# Exploring a nanobody interface, substitution by substitution

The surface this nanobody covers runs from a helix near the target's N-terminus, across neighbouring strands, to its C-terminal tail, mixing hydrophobic side chains with charged ones. The target is a pyridoxamine 5'-phosphate oxidase N-terminal domain-containing protein from an Omnitrophica bacterium.

Target sequence: MNLPLAVANFLKRQSFVIVSTLDEKGRIHSSAKGIVSIDEKGNIYIIDLYKKKTFKNLQNNRTISITAVDEKRFLGFSVKGKAKIVEKKDIPEIVIKEWDKKVVERISKRLIRHVQDQKENLLHPEAKFPLPEYLIVVEPQELVDLSPQELRKV

Starting nanobody: QVQLQESGGGLVQAGGSLRLSCAASRSLSGKLIMNWYRQPPGMQRELVATIYSGGDTDYADSVKGRFTISRDRARNTVYLQMNSLKPEDTGVYYCNAEDNANRRRPAKAYWGQGTQVTVSS

Computed backbone of the complex, before any changes:
């Protein structure tokens, strides 16, 4: 399934998206994660920093959803699909570079807000940049428009 | 199937304005995302403006503040008001409709045939 470019751009602009997976009992686990990139086919690339519940769930069940809402704009989308795990050693270099850009950008904005510089211990990018542990690649299968029904009629 | 037909292109002086129209053959109900794309000479097609199913809009940085996308549901028409035109706005402008509720099929995208906009110095 190809995502509409407008939807892909919306998702990429979010600071984070809610990633939902299923555990072995069929219960939902949700976490906040950043999208690194979306390719031309609509595949969604998410780097995960830790091999915790999301990683365990995806090993047993590839079902995944990605949800984002911008309340102020009454705009939101949920993408349902199948995920695959790509181990650290197999993550494409371009995905790592996109991740590095996002991390540097986020750290730079944080440093600007801490104008007093008493937080210089946070200024060592190499020491503060978490290394990615694996990549989640989501193949979209269904897109849900979360905008209010009333706005779509007017 | 949705058929789209653009109109309103032409030659205009820099600083001028044009209004493009995109007539749809079926209702533009709240299920479609409507877009304007443009293709500058010798370049790839690029997204210019979007109006979402709920009416919110997005713009490329290069046109933000100068272009406005709008929709008239009664006339099944989407508009692109282009103000303060620059020579770099020259290109073929395409109307595009995308179904944002595909379940297990490739997304359906509908395209107009395009209308030429030429902005002279």
């Amino acid at each position: 399934m190809n995502l509409p470019l407008a939807v892909a751009n919306f998702l990429k602009r979010q600071s984070f998206v809610i990633v939902s997976t299923l555990d072995e009992k069929g219960r939902i686990h949700s976490s906040a994660k950043g999208i690194v990139s979306i390719d031309e086919k609509g595949n969604i690339y998410i780097i995960d920093l830790y091999k915790k519940k999301t990683f365990k769930n995806l090993q047993n069940n590839r079902t995944i959803s990605i949800t984002a809402v911008d309340e102020k704009r009454f705009l939101g989308f949920s993408v349902k699909g199948k995920a695959k795990i790509v181990e650290k050693k197999d993550i494409p270099e371009i995905v790592i570079k996109e991740w590095d850009k996002k991390v540097v950008e986020r750290i730079s904005k944080r440093l600007i807000r801490h104008v007093q510089d008493q937080k210089e211990n946070l200024l060592h990018p190499e020491a503060k940049f978490p290394l990615p542990e694996y990549l989640i690649v989501v193949e979209p299968q269904e897109l849900v428009d979360l905008s209010p029904q009333e706005l779509r009629k007017v | 199937q949705v058929q789209l037909q653009e109109s309103g292109g032409g030659l205009v002086q820099a600083g001028g304005s044009l209004r493009l129209s995109c007539a749809a053959s079926r209702s533009l109900s709240g299920k479609l995302i409507m877009n304007w794309y443009r293709q500058p000479p010798g370049m790839q097609r690029e997204l210019v403006a979007t109006i979402y199913s709920g009416g919110d809009t997005d713009y490329a940085d290069s046109v933000k503040g100068r272009f406005t996308i709008s929709r008239d549901r009664a006339r099944n028409t989407v508009y692109l008001q282009m103000n303060s035109l620059k020579p770099e706005d020259t290109g073929v402008y395409y109307c595009n409709a995308e179904d944002n509720a595909n379940r297990r099929r490739p997304a359906k995208a509908y395209w107009g045939q395009g209308t030429q906009v030429t902005v002279s110095s």

Numbering is sequential along each chain and follows no antibody scheme. Every structure here is computed, and every effect reflects a model's assessment of the interface, with nothing measured. Each step alters the running best, initially the starting nanobody, and is compared with it.

## Step 1: D58I

Is binding better after D58I?

Prediction: No, it's far worse. In CDR2, D58 forms salt bridges with target R13 and R73. Isoleucine cannot pair with either arginine, which probably explains why the model finds no convincing pose. D58 stays.

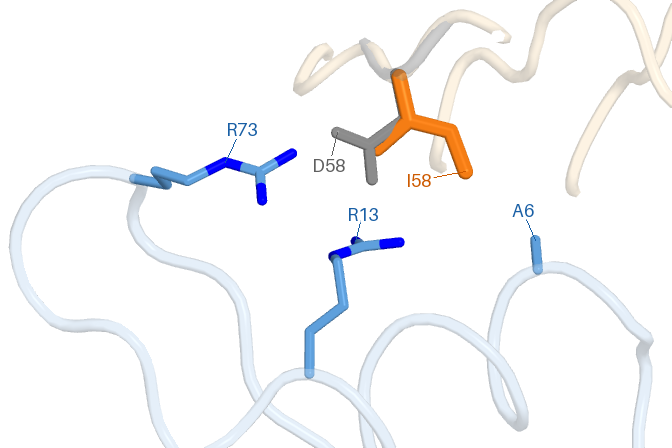
D58I beside target A6, R13 and R73, with the old side chain gray, the new one orange and target residues blue. Throughout, dashed lines are the polar contacts of just the one model drawn; the discussion ignores those that don't recur across predictions.

## Step 2: G30K+R104K

Does G30K+R104K strengthen binding?

Prediction: No, binding gets much weaker, with no reliable pose. G30 in CDR1 only grazes target R152, and R104 in CDR3 grazes target Q141. A lysine near R152 could be repelled, but these faint contacts cannot tell us which substitution matters. Neither is kept.

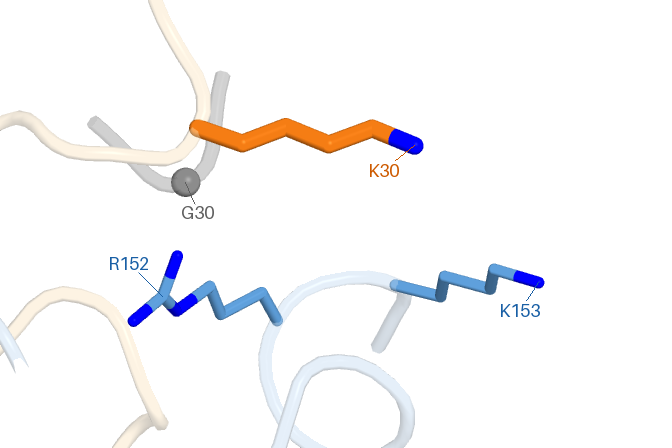
G30K near target R152 and K153.

## Step 3: Y52D

Does the Y52D variant show enhanced affinity over the running best?

Prediction: No, greatly diminished. Y52 in CDR2 lies against target A6, L75 and F77 and hydrogen-bonds to the A6 backbone. The variant has no dependable pose, plausibly because a short, charged side chain suits this hydrophobic patch poorly. Y52 stays.

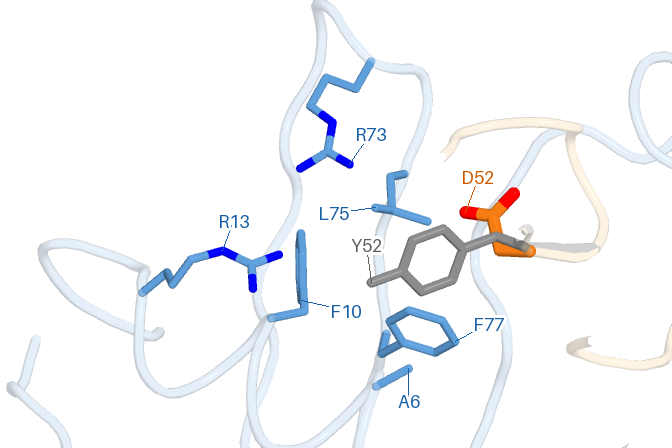
Y52D among target A6, L75 and F77.

## Step 4: G30D+S53Q

Is binding better after G30D+S53Q?

Prediction: No, much worse, and the model cannot place the binder confidently. S53 in CDR2 hydrogen-bonds to target D145 and rests against R152, which G30 also brushes. Glutamine may be too long for that bond, though the aspartate could equally be responsible. Both are dropped.

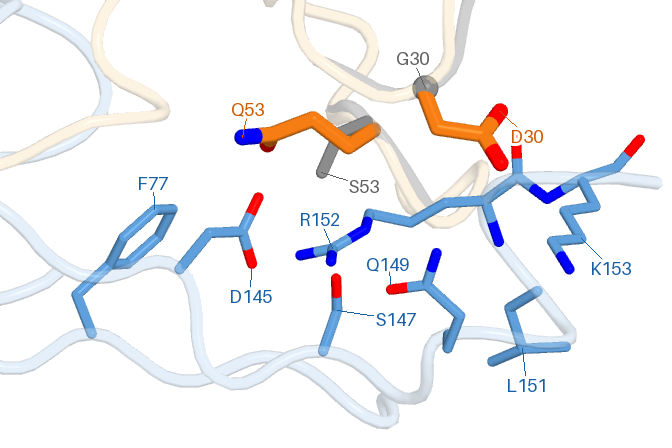
S53Q and G30D around target D145, S147 and R152.

## Step 5: Y52F+E98V

Does Y52F+E98V strengthen binding?

Prediction: No, it weakens binding sharply, leaving the pose uncertain. Phenylalanine keeps the ring of Y52 but lacks the hydroxyl that bonds to the target's A6 backbone. Valine shortens and neutralizes E98, a CDR3 residue resting on target P4. Either loss could matter, and neither substitution is kept.

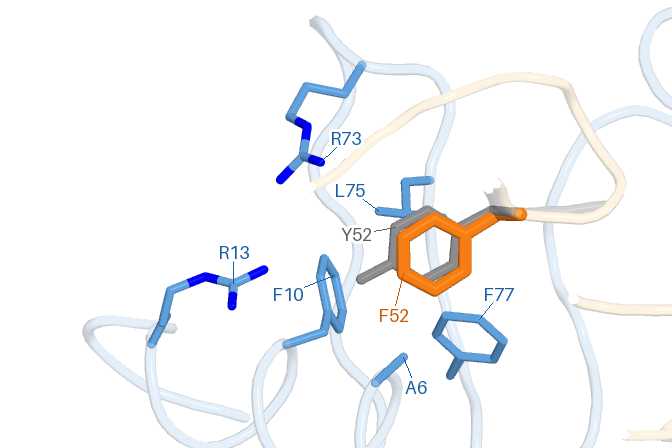
Y52F beside target A6, L75 and F77.

## Step 6: S53D+R103N

Does S53D+R103N enhance affinity over the running best?

Prediction: No, affinity falls steeply and no trustworthy pose emerges. S53D puts an acid where serine bonds to the acidic target D145, while R103N removes a CDR3 arginine lying against target E142. Both look electrostatically unfavorable, but their effects cannot be separated. Both are discarded.

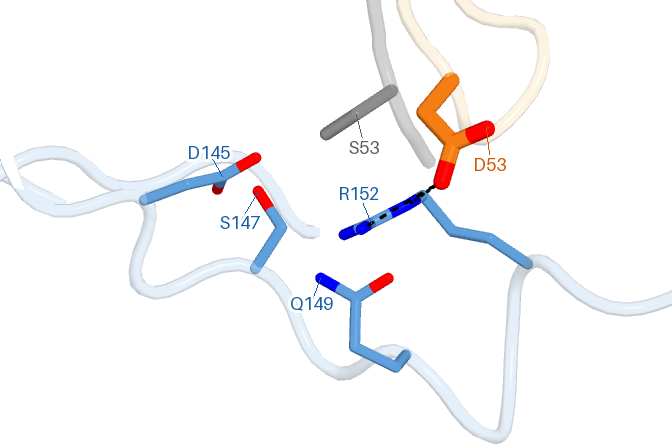
S53D near target D145, S147 and R152.

## Step 7: G30Y

Is binding better after G30Y?

Prediction: No, far worse, without a credible pose. Glycine's slight contact with target R152 explains little. Since lysine, aspartate and tyrosine all appear here in poor variants, the loop may need glycine's smallness or flexibility, although only tyrosine is tested alone. G30 stays.

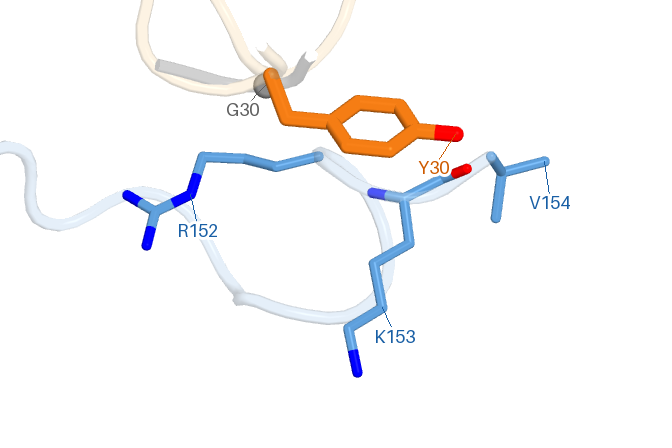
G30Y near target R152, K153 and V154.

## Step 8: G54Y

Does G54Y strengthen binding?

Prediction: No, binding gets far weaker. G54 in CDR2 skims target S147, L151 and R152, and with tyrosine the model settles on no clear pose. The ring may crowd the target's tail or distort the binder's loop. G54 stays.

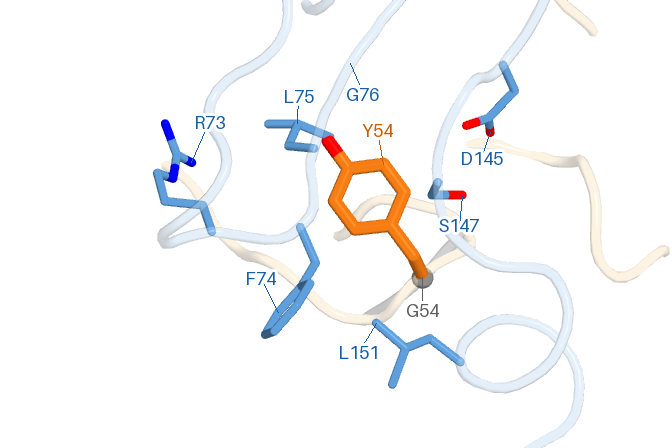
G54Y near target L75, S147 and L151.

## Step 9: N100F

Does the N100F variant show enhanced affinity over the running best?

Prediction: Yes, enhanced. N100 in CDR3 touches target L143 and hydrogen-bonds to D145. Phenylalanine gives up that bond but packs against target F77, L143 and D145. The added hydrophobic contact seems to outweigh both the lost bond and a new like-charge approach between binder K31 and target R152. This becomes the running best.

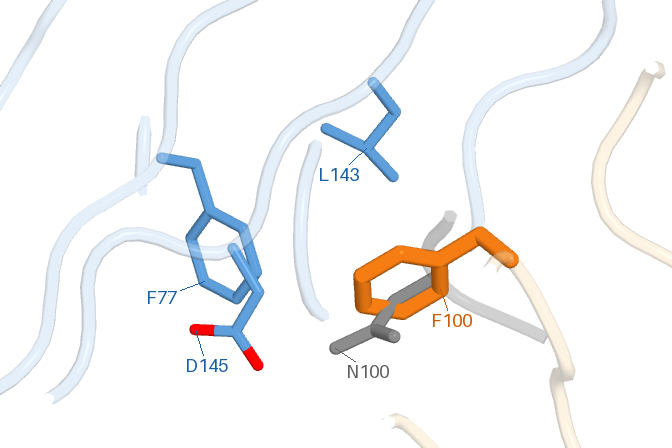
N100F against target F77, L143 and D145.

## Step 10: R105Y+P106T

Is binding better after R105Y+P106T?

Prediction: Yes, far better. In CDR3, R105 has no lasting target contact, whereas Y105 lies against target P4 and L143 and forms a backbone-to-backbone hydrogen bond with L143. P106 grazes target M1, while T106 makes no consistent contact.

Elsewhere, binder R103 leaves target E142 and bonds to the backbone of D145, G30 gains a backbone bond with target R152, and K31 no longer sits so near that arginine. The tyrosine may anchor CDR3 along the target strand, and removing proline may let the loop settle there, so neither gets sole credit. Both join N100F in the running best.

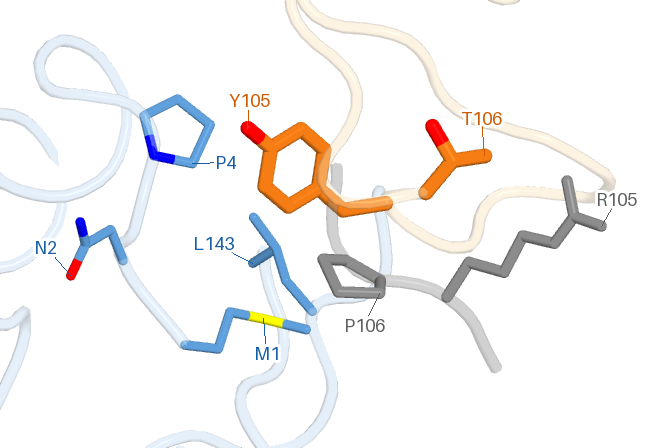
R105Y and P106T near target M1, P4 and L143.

## Step 11: K31G

Does K31G strengthen binding?

Prediction: No, binding stays about the same. K31 in CDR1 barely reaches target R152, and glycine makes no steady contact. Binder G30 loses its backbone-to-backbone bond with R152, while F100 regains contact with target F77. These shifts may offset each other. K31 stays.

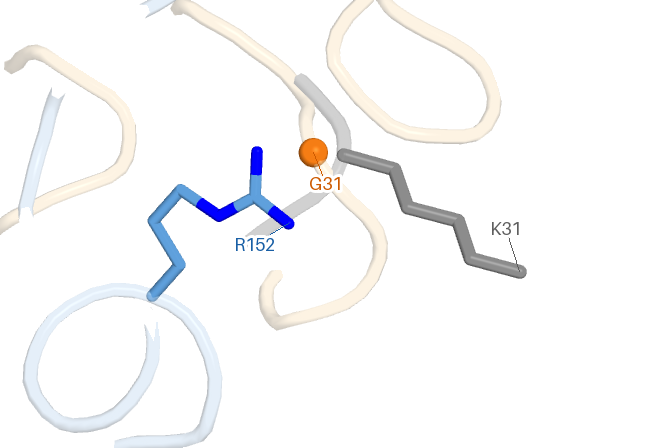
K31G near target R152.

## Step 12: E98M

Does E98M enhance affinity over the running best?

Prediction: No, it greatly diminishes affinity, and the pose becomes unreliable. E98's contact with target P4 does not explain this, since methionine could also pack against proline. With valine also appearing in a poor variant, the carboxylate may help shape CDR3. E98 stays.

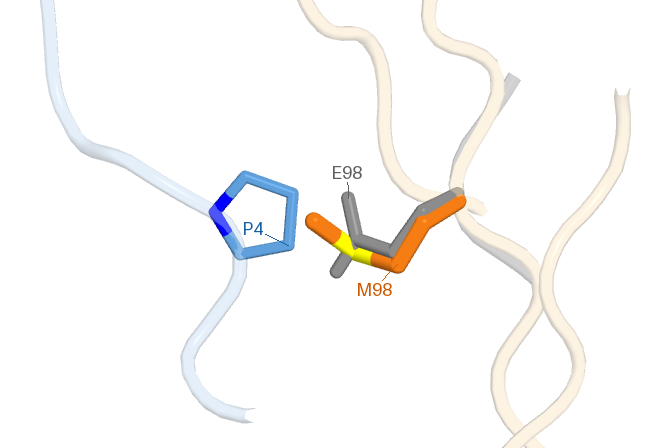
E98M beside target P4.

## Step 13: S53Y

Is binding better after S53Y?

Prediction: No, much worse, with no secure pose. In the running best, S53 hydrogen-bonds to target D145 and S147. Tyrosine also carries a hydroxyl, but on a bulky ring that probably holds it too far out. S53 stays.

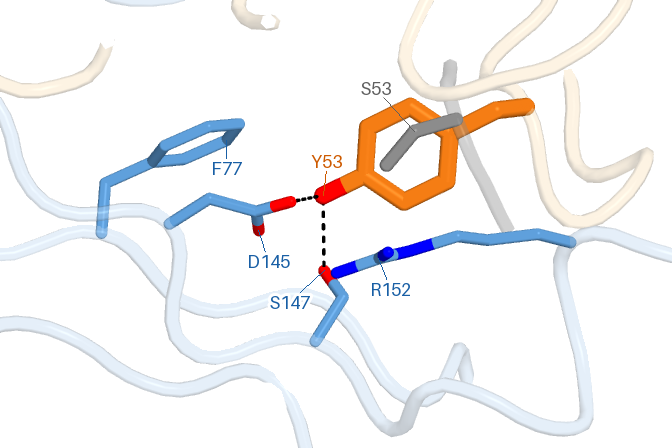
S53Y among target F77, D145, S147 and R152.

## Step 14: Y52L

Does Y52L strengthen binding?

Prediction: No, binding weakens greatly and the model cannot dock the variant convincingly. Y52 still covers target A6, L75 and F77. Leucine, like aspartate, fails to replace it, suggesting that hydrophobicity alone is not enough and tyrosine's shape matters. Y52 stays.

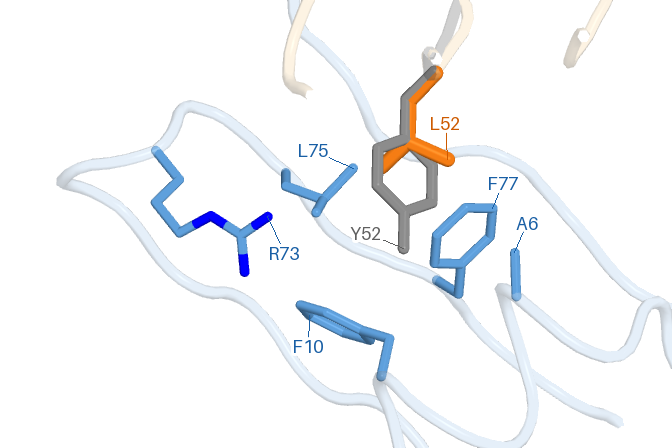
Y52L among target A6, L75 and F77.

## Step 15: F100L+R103H

Does the F100L+R103H variant show enhanced affinity over the running best?

Prediction: No, diminished. L100 keeps phenylalanine's contact with target L143 but loses D145. R103, despite lying against the like-charged target R152, bonds to the backbones of target D145 and S147; H103 instead rests on target E142 and V144.

Binder R104 also loses its salt bridge with target E142, and Y105 trades its backbone bond to L143 for contacts with target N2 and L3. CDR3 appears to slip along the surface, though either substitution could cause that. Neither is kept.

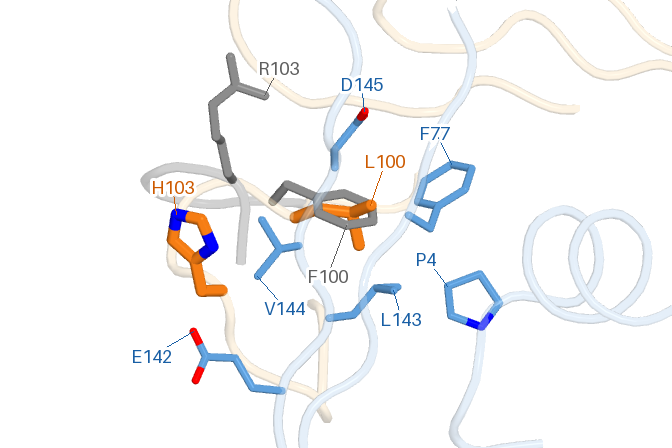
R103H and F100L near target E142, L143, V144 and D145.

## Step 16: S53T

Is binding better after S53T?

Prediction: Not better; essentially unchanged. Threonine preserves serine's hydrogen bonds to target D145 and S147 and adds packing against D145 and R152. Unlike glutamine, aspartate or tyrosine, it keeps a hydroxyl close to the backbone, which may be what this site needs. The running best retains S53.

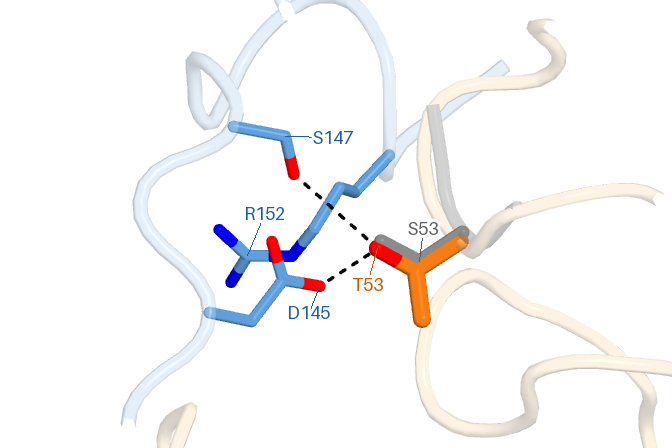
S53T beside target D145, S147 and R152.

## Step 17: I33T+Y105Q

Does I33T+Y105Q strengthen binding?

Prediction: No, binding gets much weaker, with no convincing pose. I33 in CDR1 packs against target F77, and Y105 against target P4 and L143. Both replacements are smaller and more polar, so both plausibly erode hydrophobic contact, in unknown shares. Neither is kept.

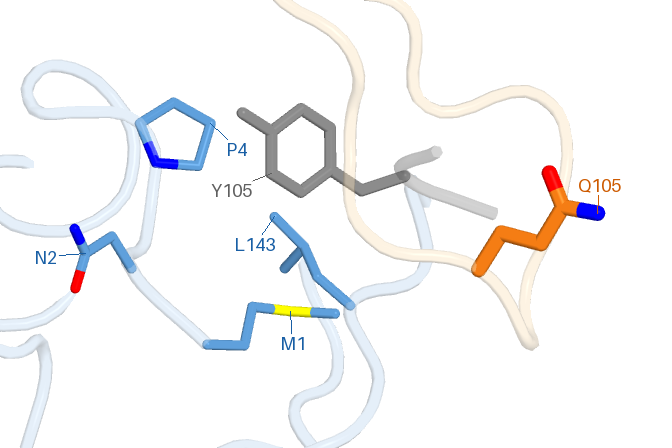
Y105Q near target P4 and L143.

## The resulting design

The overall best is N100F+R105Y+P106T. It has a confidently modelled interface and is predicted to bind far better than the starting nanobody.

Final sequence: QVQLQESGGGLVQAGGSLRLSCAASRSLSGKLIMNWYRQPPGMQRELVATIYSGGDTDYADSVKGRFTISRDRARNTVYLQMNSLKPEDTGVYYCNAEDFANRRYTAKAYWGQGTQVTVSS

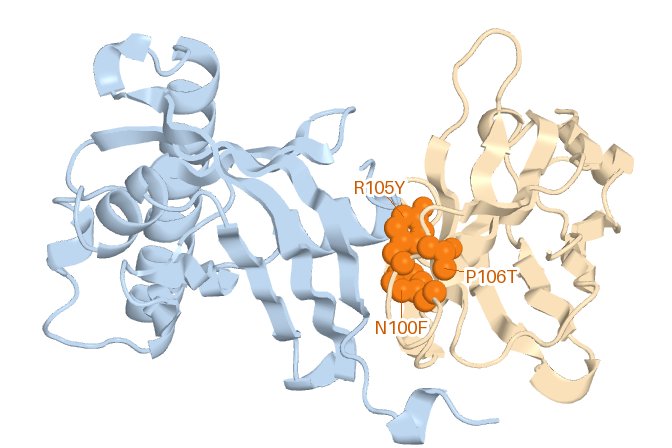
The final complex, with the target pale blue, the binder pale orange and side chains that differ from the start as orange spheres.

## What this target wants from a binder

The predictions favor aromatic side chains on the target's hydrophobic surface: binder Y52 over A6, L75 and F77, F100 against L143, and Y105 between P4 and L143, the last tested alongside T106. Binder I33 adds contact with target F77, and framework L47 with L5 and A6.

Around that surface, they favor specific polar partners. Binder D58 pairs with target R13 and R73, and D56 also pairs with that R73. A small hydroxyl side chain, serine or threonine, suits position 53 beside target D145 and S147. Binder R103 and Y105 make backbone bonds to target D145 and L143, while R104 pairs with E142.

The models argue against bulk at binder positions 30, 53 and 54, non-aromatic replacements for Y52, and hydrophobic replacements for D58 or E98. Even a glycine that scarcely touches the target may be worth keeping.